A small helical binder for a glycosyl transferase family 28 protein

A methionine sits between two glycines at the start of a helix in the target, a glycosyl transferase family 28 C-terminal domain-containing protein from Bacteroidota. Around its flexible, nonpolar side chain, the site extends over polar loops and neighbouring helices. Structures and binding effects described here are predictions, and none has been measured.

Target sequence: MKIFVVVGTQEPFDRMVKAIDIWARNNSTHSIFAQISSAEYKPESLRFTDFISPELFDQHFKDADLIVSHAGMGTIISALRLSKPIIVMPRLAALHEHRNDHQLATAKSFEKLGYVKAVYSEEELNNALDAAEHIIPAAEIGPGASVQLINTIKNFIDKS

Starting binder, 63 residues: MNLSKEQQKELLREMLKIIKKDFKGDAAITALVELLIYLQEKLGFDFDGEELDEIIFEEFFNN

Modelled complex:
């Protein structure tokens, strides 16, 4: 299985990366590549880069069988557009991983609708990774925003 | 049709307010996803990931 790990461009996510690294030590049949930002933790059981060009990001994203990511909206939307199975772990304010719990709110809301598989601890992440071949991608979301929303957008653009 | 980055963020904020006012519960989340896909695919908007997350939290989740 090809797994692409995404932490976002602004800050490291060592709790998630370390848990995946430890899991990868005993699960060597998978191809794991991680974008880890300027992390202090450097994984030993997976390949990684601090930063990745948009072209290479797109290639890894499209080639992956599974996305494992922080609960950033941009990454989640990309997975939904491409019908990629995705596991998200939200950053937590209580662990000083972010200033507030906006990723937690995203993870909870999107899991409820079946858009993502959300995990909230290292143990849950390990369990989700063990079962990764059974994670079903969300149904393809069509390009059909409501006509009311589209018309509002067009009016805003015309008035600008 | 070339909105500045600041105009793109302004439009996003206005649309989030409309969704929150006019859509309830799970339908609001579905509308959010559809909006973001439309803005990116049809209009070519390119949001910074951290700014996007903050705007959505402020306007949509943090009330």

The binder's first helix lies along target residues Leu149 to Phe156, its second crosses target Ile77 and Phe110, and its third meets that methionine, Met73.

The first candidate changes binder Gln40 to Ala and Gly49 to Asp, and ranks higher than the start. In the third helix, Gly49 had no steady partner. Asp49 hydrogen-bonds to target His70 and Thr75 and to the backbone of Gly74 and Thr75, where the exposed amides of a helix's first turn should suit a carboxylate. In the second helix, Ala40 rests against target Arg81, which glutamine only grazed. Either change may contribute, and both are kept.

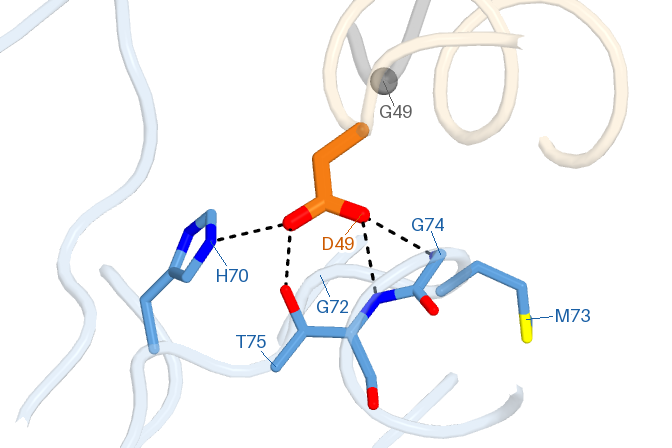
Gly49 to Asp beside target His70, Gly72, Met73, Gly74 and Thr75, with the old residue gray, the new orange and the target blue. Here and below, any dashes link polar atoms that lie close in one sampled model; the text follows the consensus of the predictions, so the two can differ.

Changing Leu32 to Val and Glu50 to Gln gives a candidate that ranks lower. Valine loses leucine's faint touch on target Met73, while Gln50 lies against target Gln10 as glutamate did. Shorter reach or lost charge could matter, but the contacts say little. Neither change is kept.

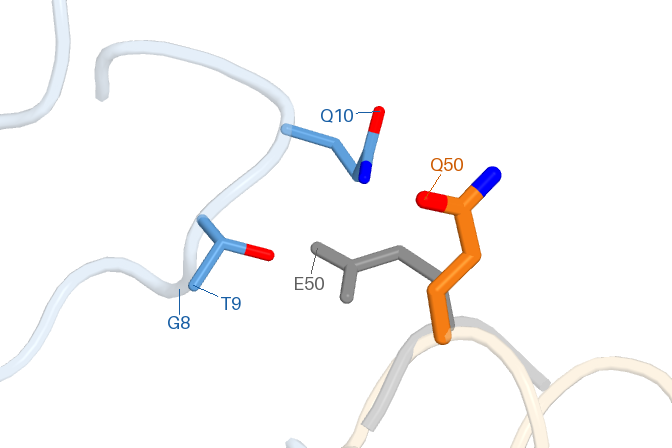
Glu50 to Gln near target Gly8, Thr9 and Gln10.

With Met15 to Glu and Phe57 to Ala, the design is expected to be a stronger binder. In the first helix, Met15 lay against target Leu149, Thr152 and Ile153. Glutamate keeps the Ile153 contact and accepts a hydrogen bond from Thr152, plausibly a better match for that hydroxyl. In the binder's tail, Ala57 retains target His102 but loses Asn100. Both changes carry forward.

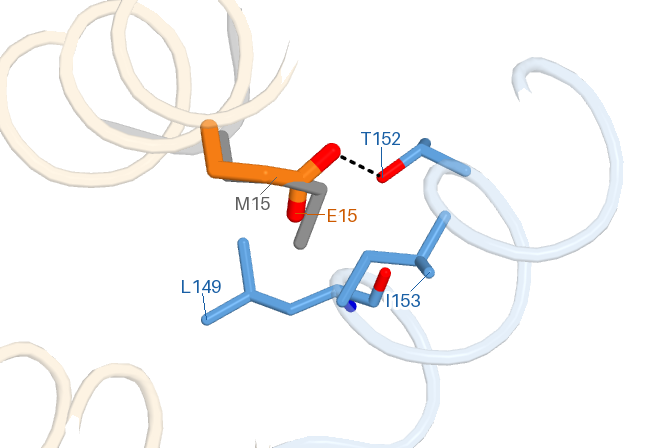
Met15 to Glu with target Leu149, Thr152 and Ile153.

The next candidate combines Ile29 to Pro, Thr30 to Val and Glu59 to Asp, and ranks far higher. Ile29 touched target Ser109, Phe110 and Leu113, whereas proline keeps only Leu113. Val30 settles against the same leucine, which threonine only brushed, and position 59 has no steady contact in either form. Binder Phe23 and Leu32 gain contacts with target Leu149 and Met73, respectively. Proline is often tolerated near the start of a helix, and together with the less polar valine it may seat the second helix better. All three changes join the best design so far.

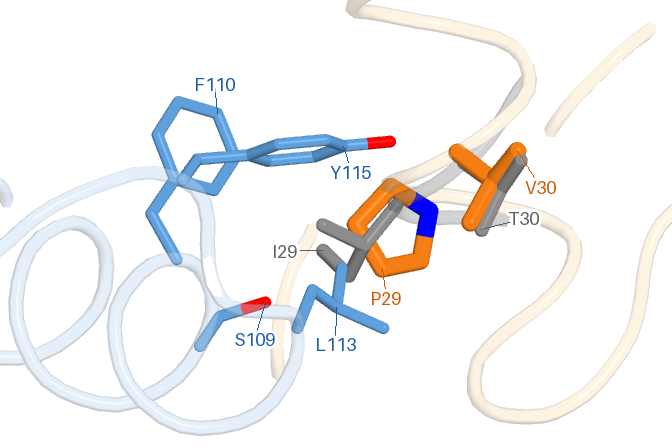
Ile29 to Pro and Thr30 to Val with target Ser109, Phe110, Leu113 and Tyr115.

Asp49 to Asn together with Asp53 to Asn ranks far lower and is set aside. In the best design so far, Asp49 bonds to the target around Thr75, while Asp53 hydrogen-bonds to target His98 and His102 and forms a salt bridge with Arg99. The candidate cannot be placed reliably on the target. Since asparagine preserves size but removes charge, one or both charges probably matter.

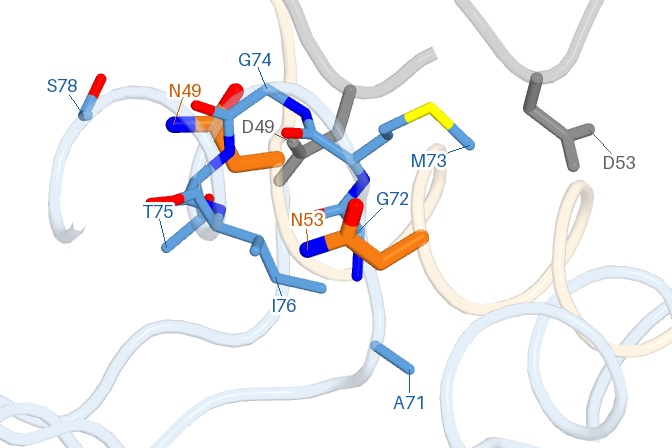
Asp49 to Asn and Asp53 to Asn, laid onto the earlier pose, with target Ala71 through Ile76 and Ser78.

A candidate with Leu11 to Val and Glu50 to Phe is expected to be a weaker binder. Val11 keeps target Phe156 but no longer reaches Ile153. Glu50 had hydrogen-bonded to target Thr9 and the backbone of Thr9 and Gln10. Phenylalanine lies against Gln10, Glu11 and His98 of the target, bonding to Gln10 only through its own backbone. The ring's added surface may not repay the lost interactions, and both changes are dropped.

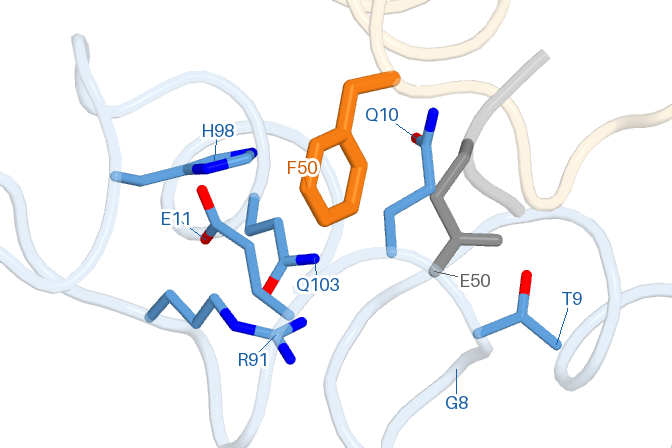
Glu50 to Phe among target Thr9, Gln10, Glu11 and His98.

Changing Tyr38 to Pro and Ile56 to Glu makes the design rank far lower, and neither is retained. Tyr38 covered target Ala145, Ile150 and Ile153, and Ile56 touched target Met73 and His102. No trustworthy arrangement emerges for the new complex. Proline this deep in the second helix probably distorts it, and glutamate would bring charge against the methionine.

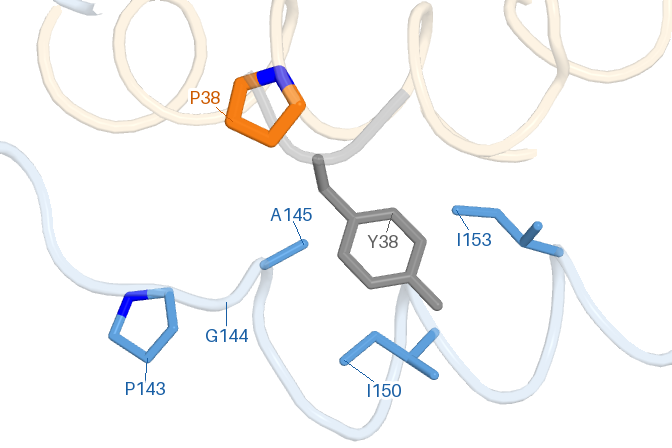
Tyr38 to Pro, laid onto the earlier pose, near target Ala145, Ile150 and Ile153.

Leu11 to Tyr with Glu50 to Tyr ranks lower and is not carried forward. Tyr11 touches target Phe156 without Ile153, and Tyr50 rests on target Gln10 without glutamate's hydrogen bonds. Binder Glu15 also loses its bond to target Thr152. Both a smaller and a larger residue at position 11 have now missed Ile153, suggesting that leucine's shape fits there.

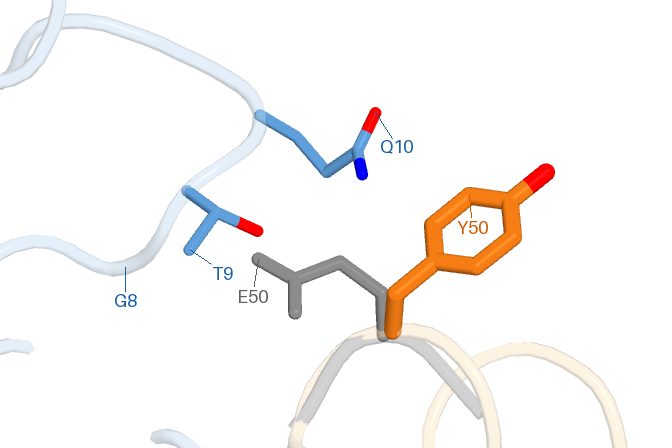
Glu50 to Tyr beside target Gly8, Thr9 and Gln10.

Pairing Leu11 to Val with Asp49 to Leu is expected to give a much weaker binder. This time valine keeps both target Ile153 and Phe156. Leu49 touches the target's Phe57 and Gly74 but cannot supply aspartate's hydrogen bonds. Binder Asp53 shifts from target His98 to the backbone of Met73 and Gly74, and binder Leu32 and Leu52 lose Met73. The target's helix end may be drawing in a substitute carboxylate at the cost of nearby packing. The pair is discarded.

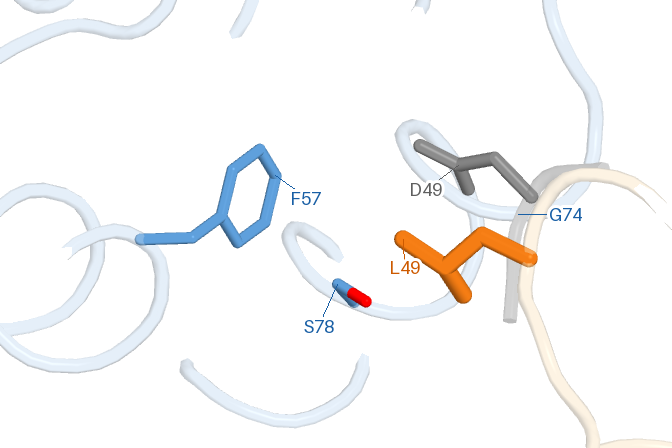
Asp49 to Leu, with the old binder laid onto the new pose, near target Phe57, Gly74 and Ser78.

The candidate bearing Glu15 to Asp and Leu43 to Tyr ranks far lower and goes no further. Glu15 bonded to target Thr152 and Leu43 touched target Ile157, but the new placement is too uncertain to describe. Aspartate may be too short for that bond and is less favorable in a helix, while tyrosine may be too bulky.

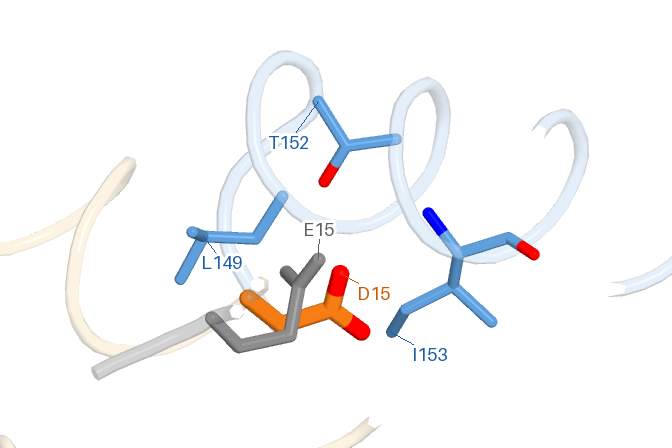
Glu15 to Asp, laid onto the earlier pose, with target Leu149, Thr152 and Ile153.

With Gln7 to Tyr and Asp26 to Gln, a much weaker binder is expected, so neither stays. Gln7 only skimmed target Phe156 and Ser160, whereas Asp26, in the second helix, touched target Leu113 and formed a salt bridge with Lys112. Neutral glutamine cannot preserve that charge pair, although without a dependable model of the complex this explanation is tentative.

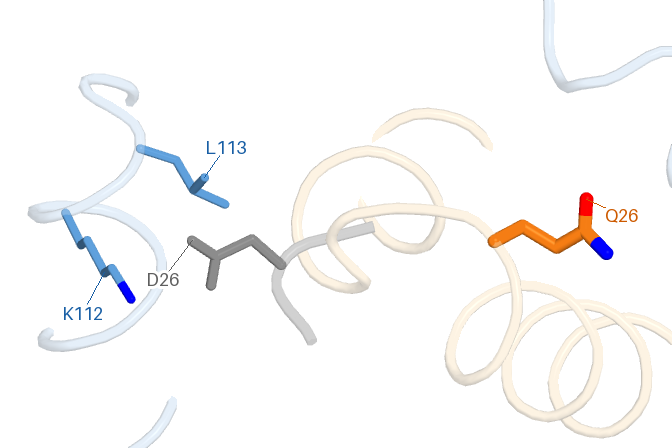
Asp26 to Gln, laid onto the earlier pose, beside target Lys112 and Leu113.

Gln7 to Phe, Phe23 to Tyr and Val33 to Gly together rank lower. Phe7 gains packing against target Phe156, Ile157 and Ser160. Tyr23 exchanges packing on target Ser146 and Leu149 for a hydrogen bond to Ser146. Glycine gives up valine's fit among target Ile77, Phe110 and Tyr115, and may loosen the second helix. The losses seem to outweigh the gains, and all three changes are dropped.

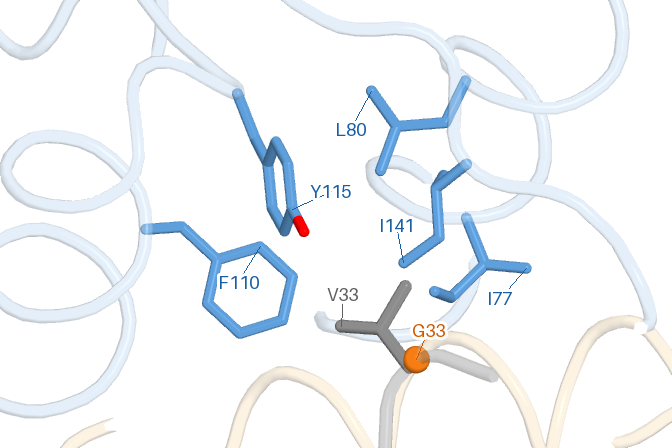
Val33 to Gly among target Ile77, Leu80, Phe110, Tyr115 and Ile141.

Another candidate changes Ile18 to Arg, Lys42 to Asn and Leu52 to Tyr, and ranks far lower. Ile18 spanned target Gln148, Leu149 and Thr152, while arginine keeps only Thr152. Asn42 loses a marginal touch on target Pro143, and Tyr52 loses leucine's contact with target Met73. Poorer nonpolar packing on the first and third helices is a plausible cause. None of these is kept.

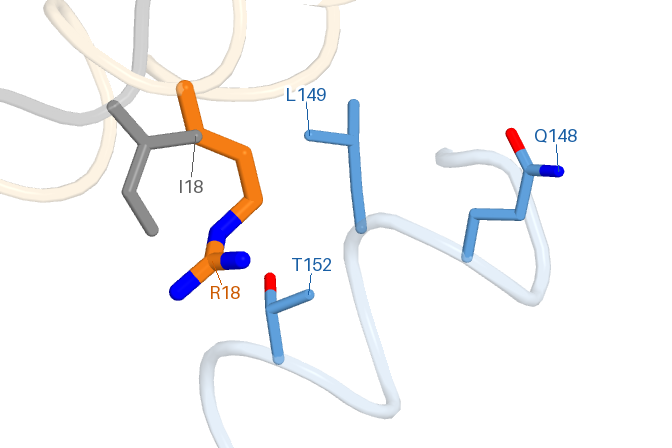
Ile18 to Arg with target Gln148, Leu149 and Thr152.

Met1 to Tyr plus Asp49 to Leu is expected to make a far weaker binder and is rejected. Either residue at position 1 touches target Ile157. Leu49 again trades aspartate's hydrogen bonds for contact with target Phe57 and Gly74, and binder Leu32 and Leu52 again leave target Met73. The same pattern with a different companion change points toward the loss of Asp49.

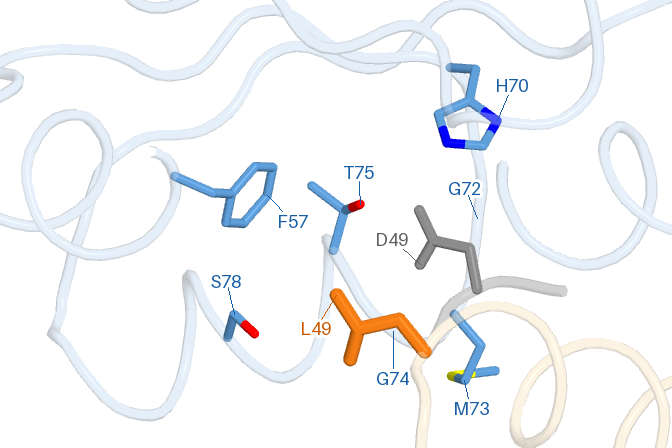
Asp49 to Leu among target Phe57, His70, Gly74 and Thr75.

After Gln7 to Met and Glu54 to Arg, the design ranks far lower, and both are abandoned. Met7 lies more fully against target Phe156 and Ser160 than glutamine did. Glu54 was just within reach of target Arg99, whereas Arg54 touches His102. Binder Leu3, Leu32 and Ala40 lose contacts elsewhere. Repulsion from Arg99 is possible, but the local contacts do not explain so large a fall.

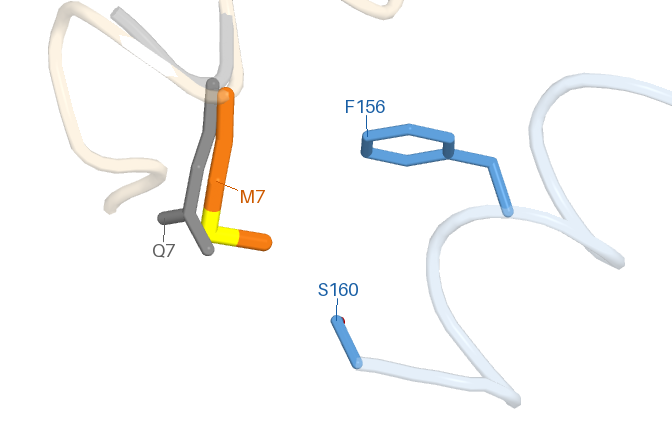
Gln7 to Met, with the old binder laid onto the new pose, near target Phe156 and Ser160.

The combination of Ile18 to Phe, Asp22 to Leu and Glu41 to Gln is expected to be a weaker binder. Phe18 keeps target Thr152 but loses Gln148 and Leu149. Leu22 touches target Gln148 without aspartate's hydrogen bond, and Gln41 gives up the salt bridge to target Arg81. Any of these losses could contribute, and the best design so far stands.

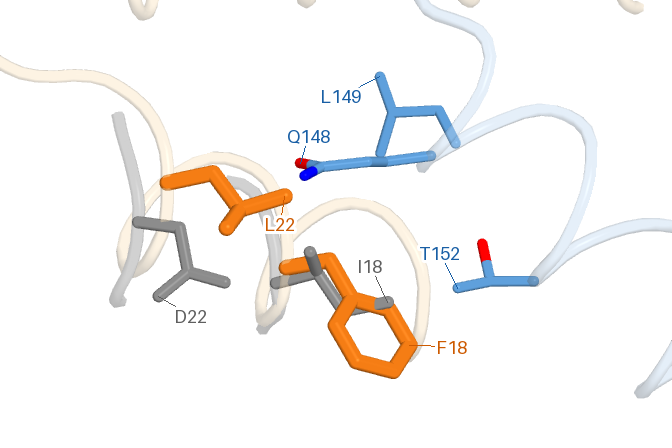
Ile18 to Phe and Asp22 to Leu with target Gln148, Leu149 and Thr152.

Changing Asp26 to Tyr and Leu52 to Met yields a candidate that ranks far lower and is not adopted. Its position on the target is uncertain. Tyrosine cannot replace the salt bridge to target Lys112, and the more flexible methionine may sit less well than leucine against target Met73.

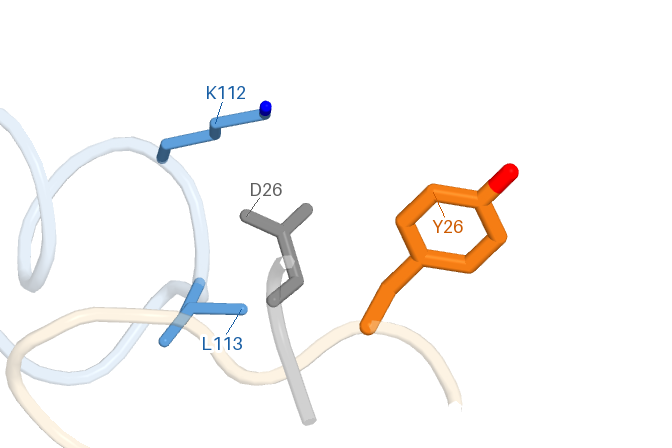
Asp26 to Tyr, laid onto the earlier pose, beside target Lys112 and Leu113.

Gln7 to Tyr with Leu52 to Ser ranks far lower. Tyr7 turns a glancing contact into packing on target Phe156 and Ser160 and a hydrogen bond to Ser160, but the small, polar Ser52 loses target Met73. That loss is the likelier cause, though every candidate altering Gln7 also ranks lower. Neither change is kept.

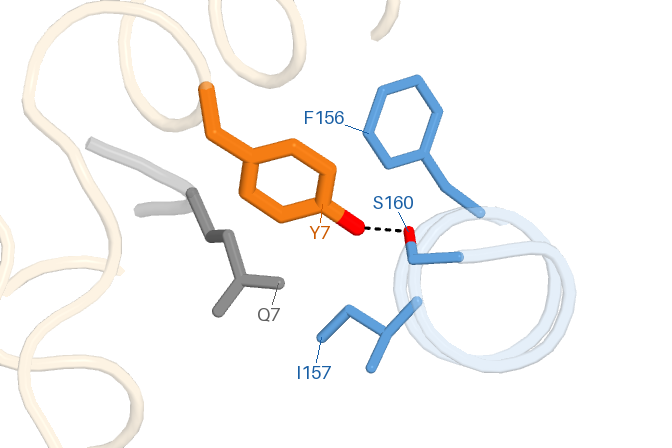
Gln7 to Tyr near target Phe156, Ile157 and Ser160.

The best design overall is the fourth candidate, which ranks far higher than the start and has a confidently predicted interface. It carries Met15 to Glu, Ile29 to Pro, Thr30 to Val, Gln40 to Ala, Gly49 to Asp, Phe57 to Ala and Glu59 to Asp.

Final sequence: MNLSKEQQKELLREELKIIKKDFKGDAAPVALVELLIYLAEKLGFDFDDEELDEIIAEDFFNN

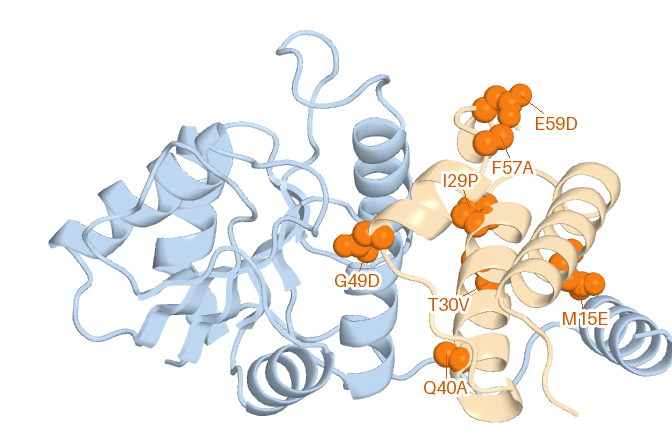
The whole final complex, with the target pale blue, the binder pale orange and side chains that differ from the start as orange spheres.

The predictions favor an acidic third helix, with Asp49 at the target's Gly74 and Thr75, Glu50 at its Thr9 and Gln10, and Asp53 at its His98, Arg99 and His102. They favor nonpolar side chains around target Met73, supplied by binder Leu32, Leu36, Leu52, Ile56 and Phe61. On the second helix, compact Pro29 and Val30 meet target Leu113 and Val33 meets target Ile77 and Phe110, while Asp26 and Glu41 pair with target Lys112 and Arg81. The target's last helix takes nonpolar packing from binder Leu11, Ile18 and Tyr38, edged by hydrogen bonds from Glu15 and Asp22.

Because the changes come in groups, each single preference remains an inference. Taken together, the predictions argue against neutralizing the interface acids, exchanging fitted aliphatic residues for rings or much smaller side chains, and putting glycine or proline deep within the second helix.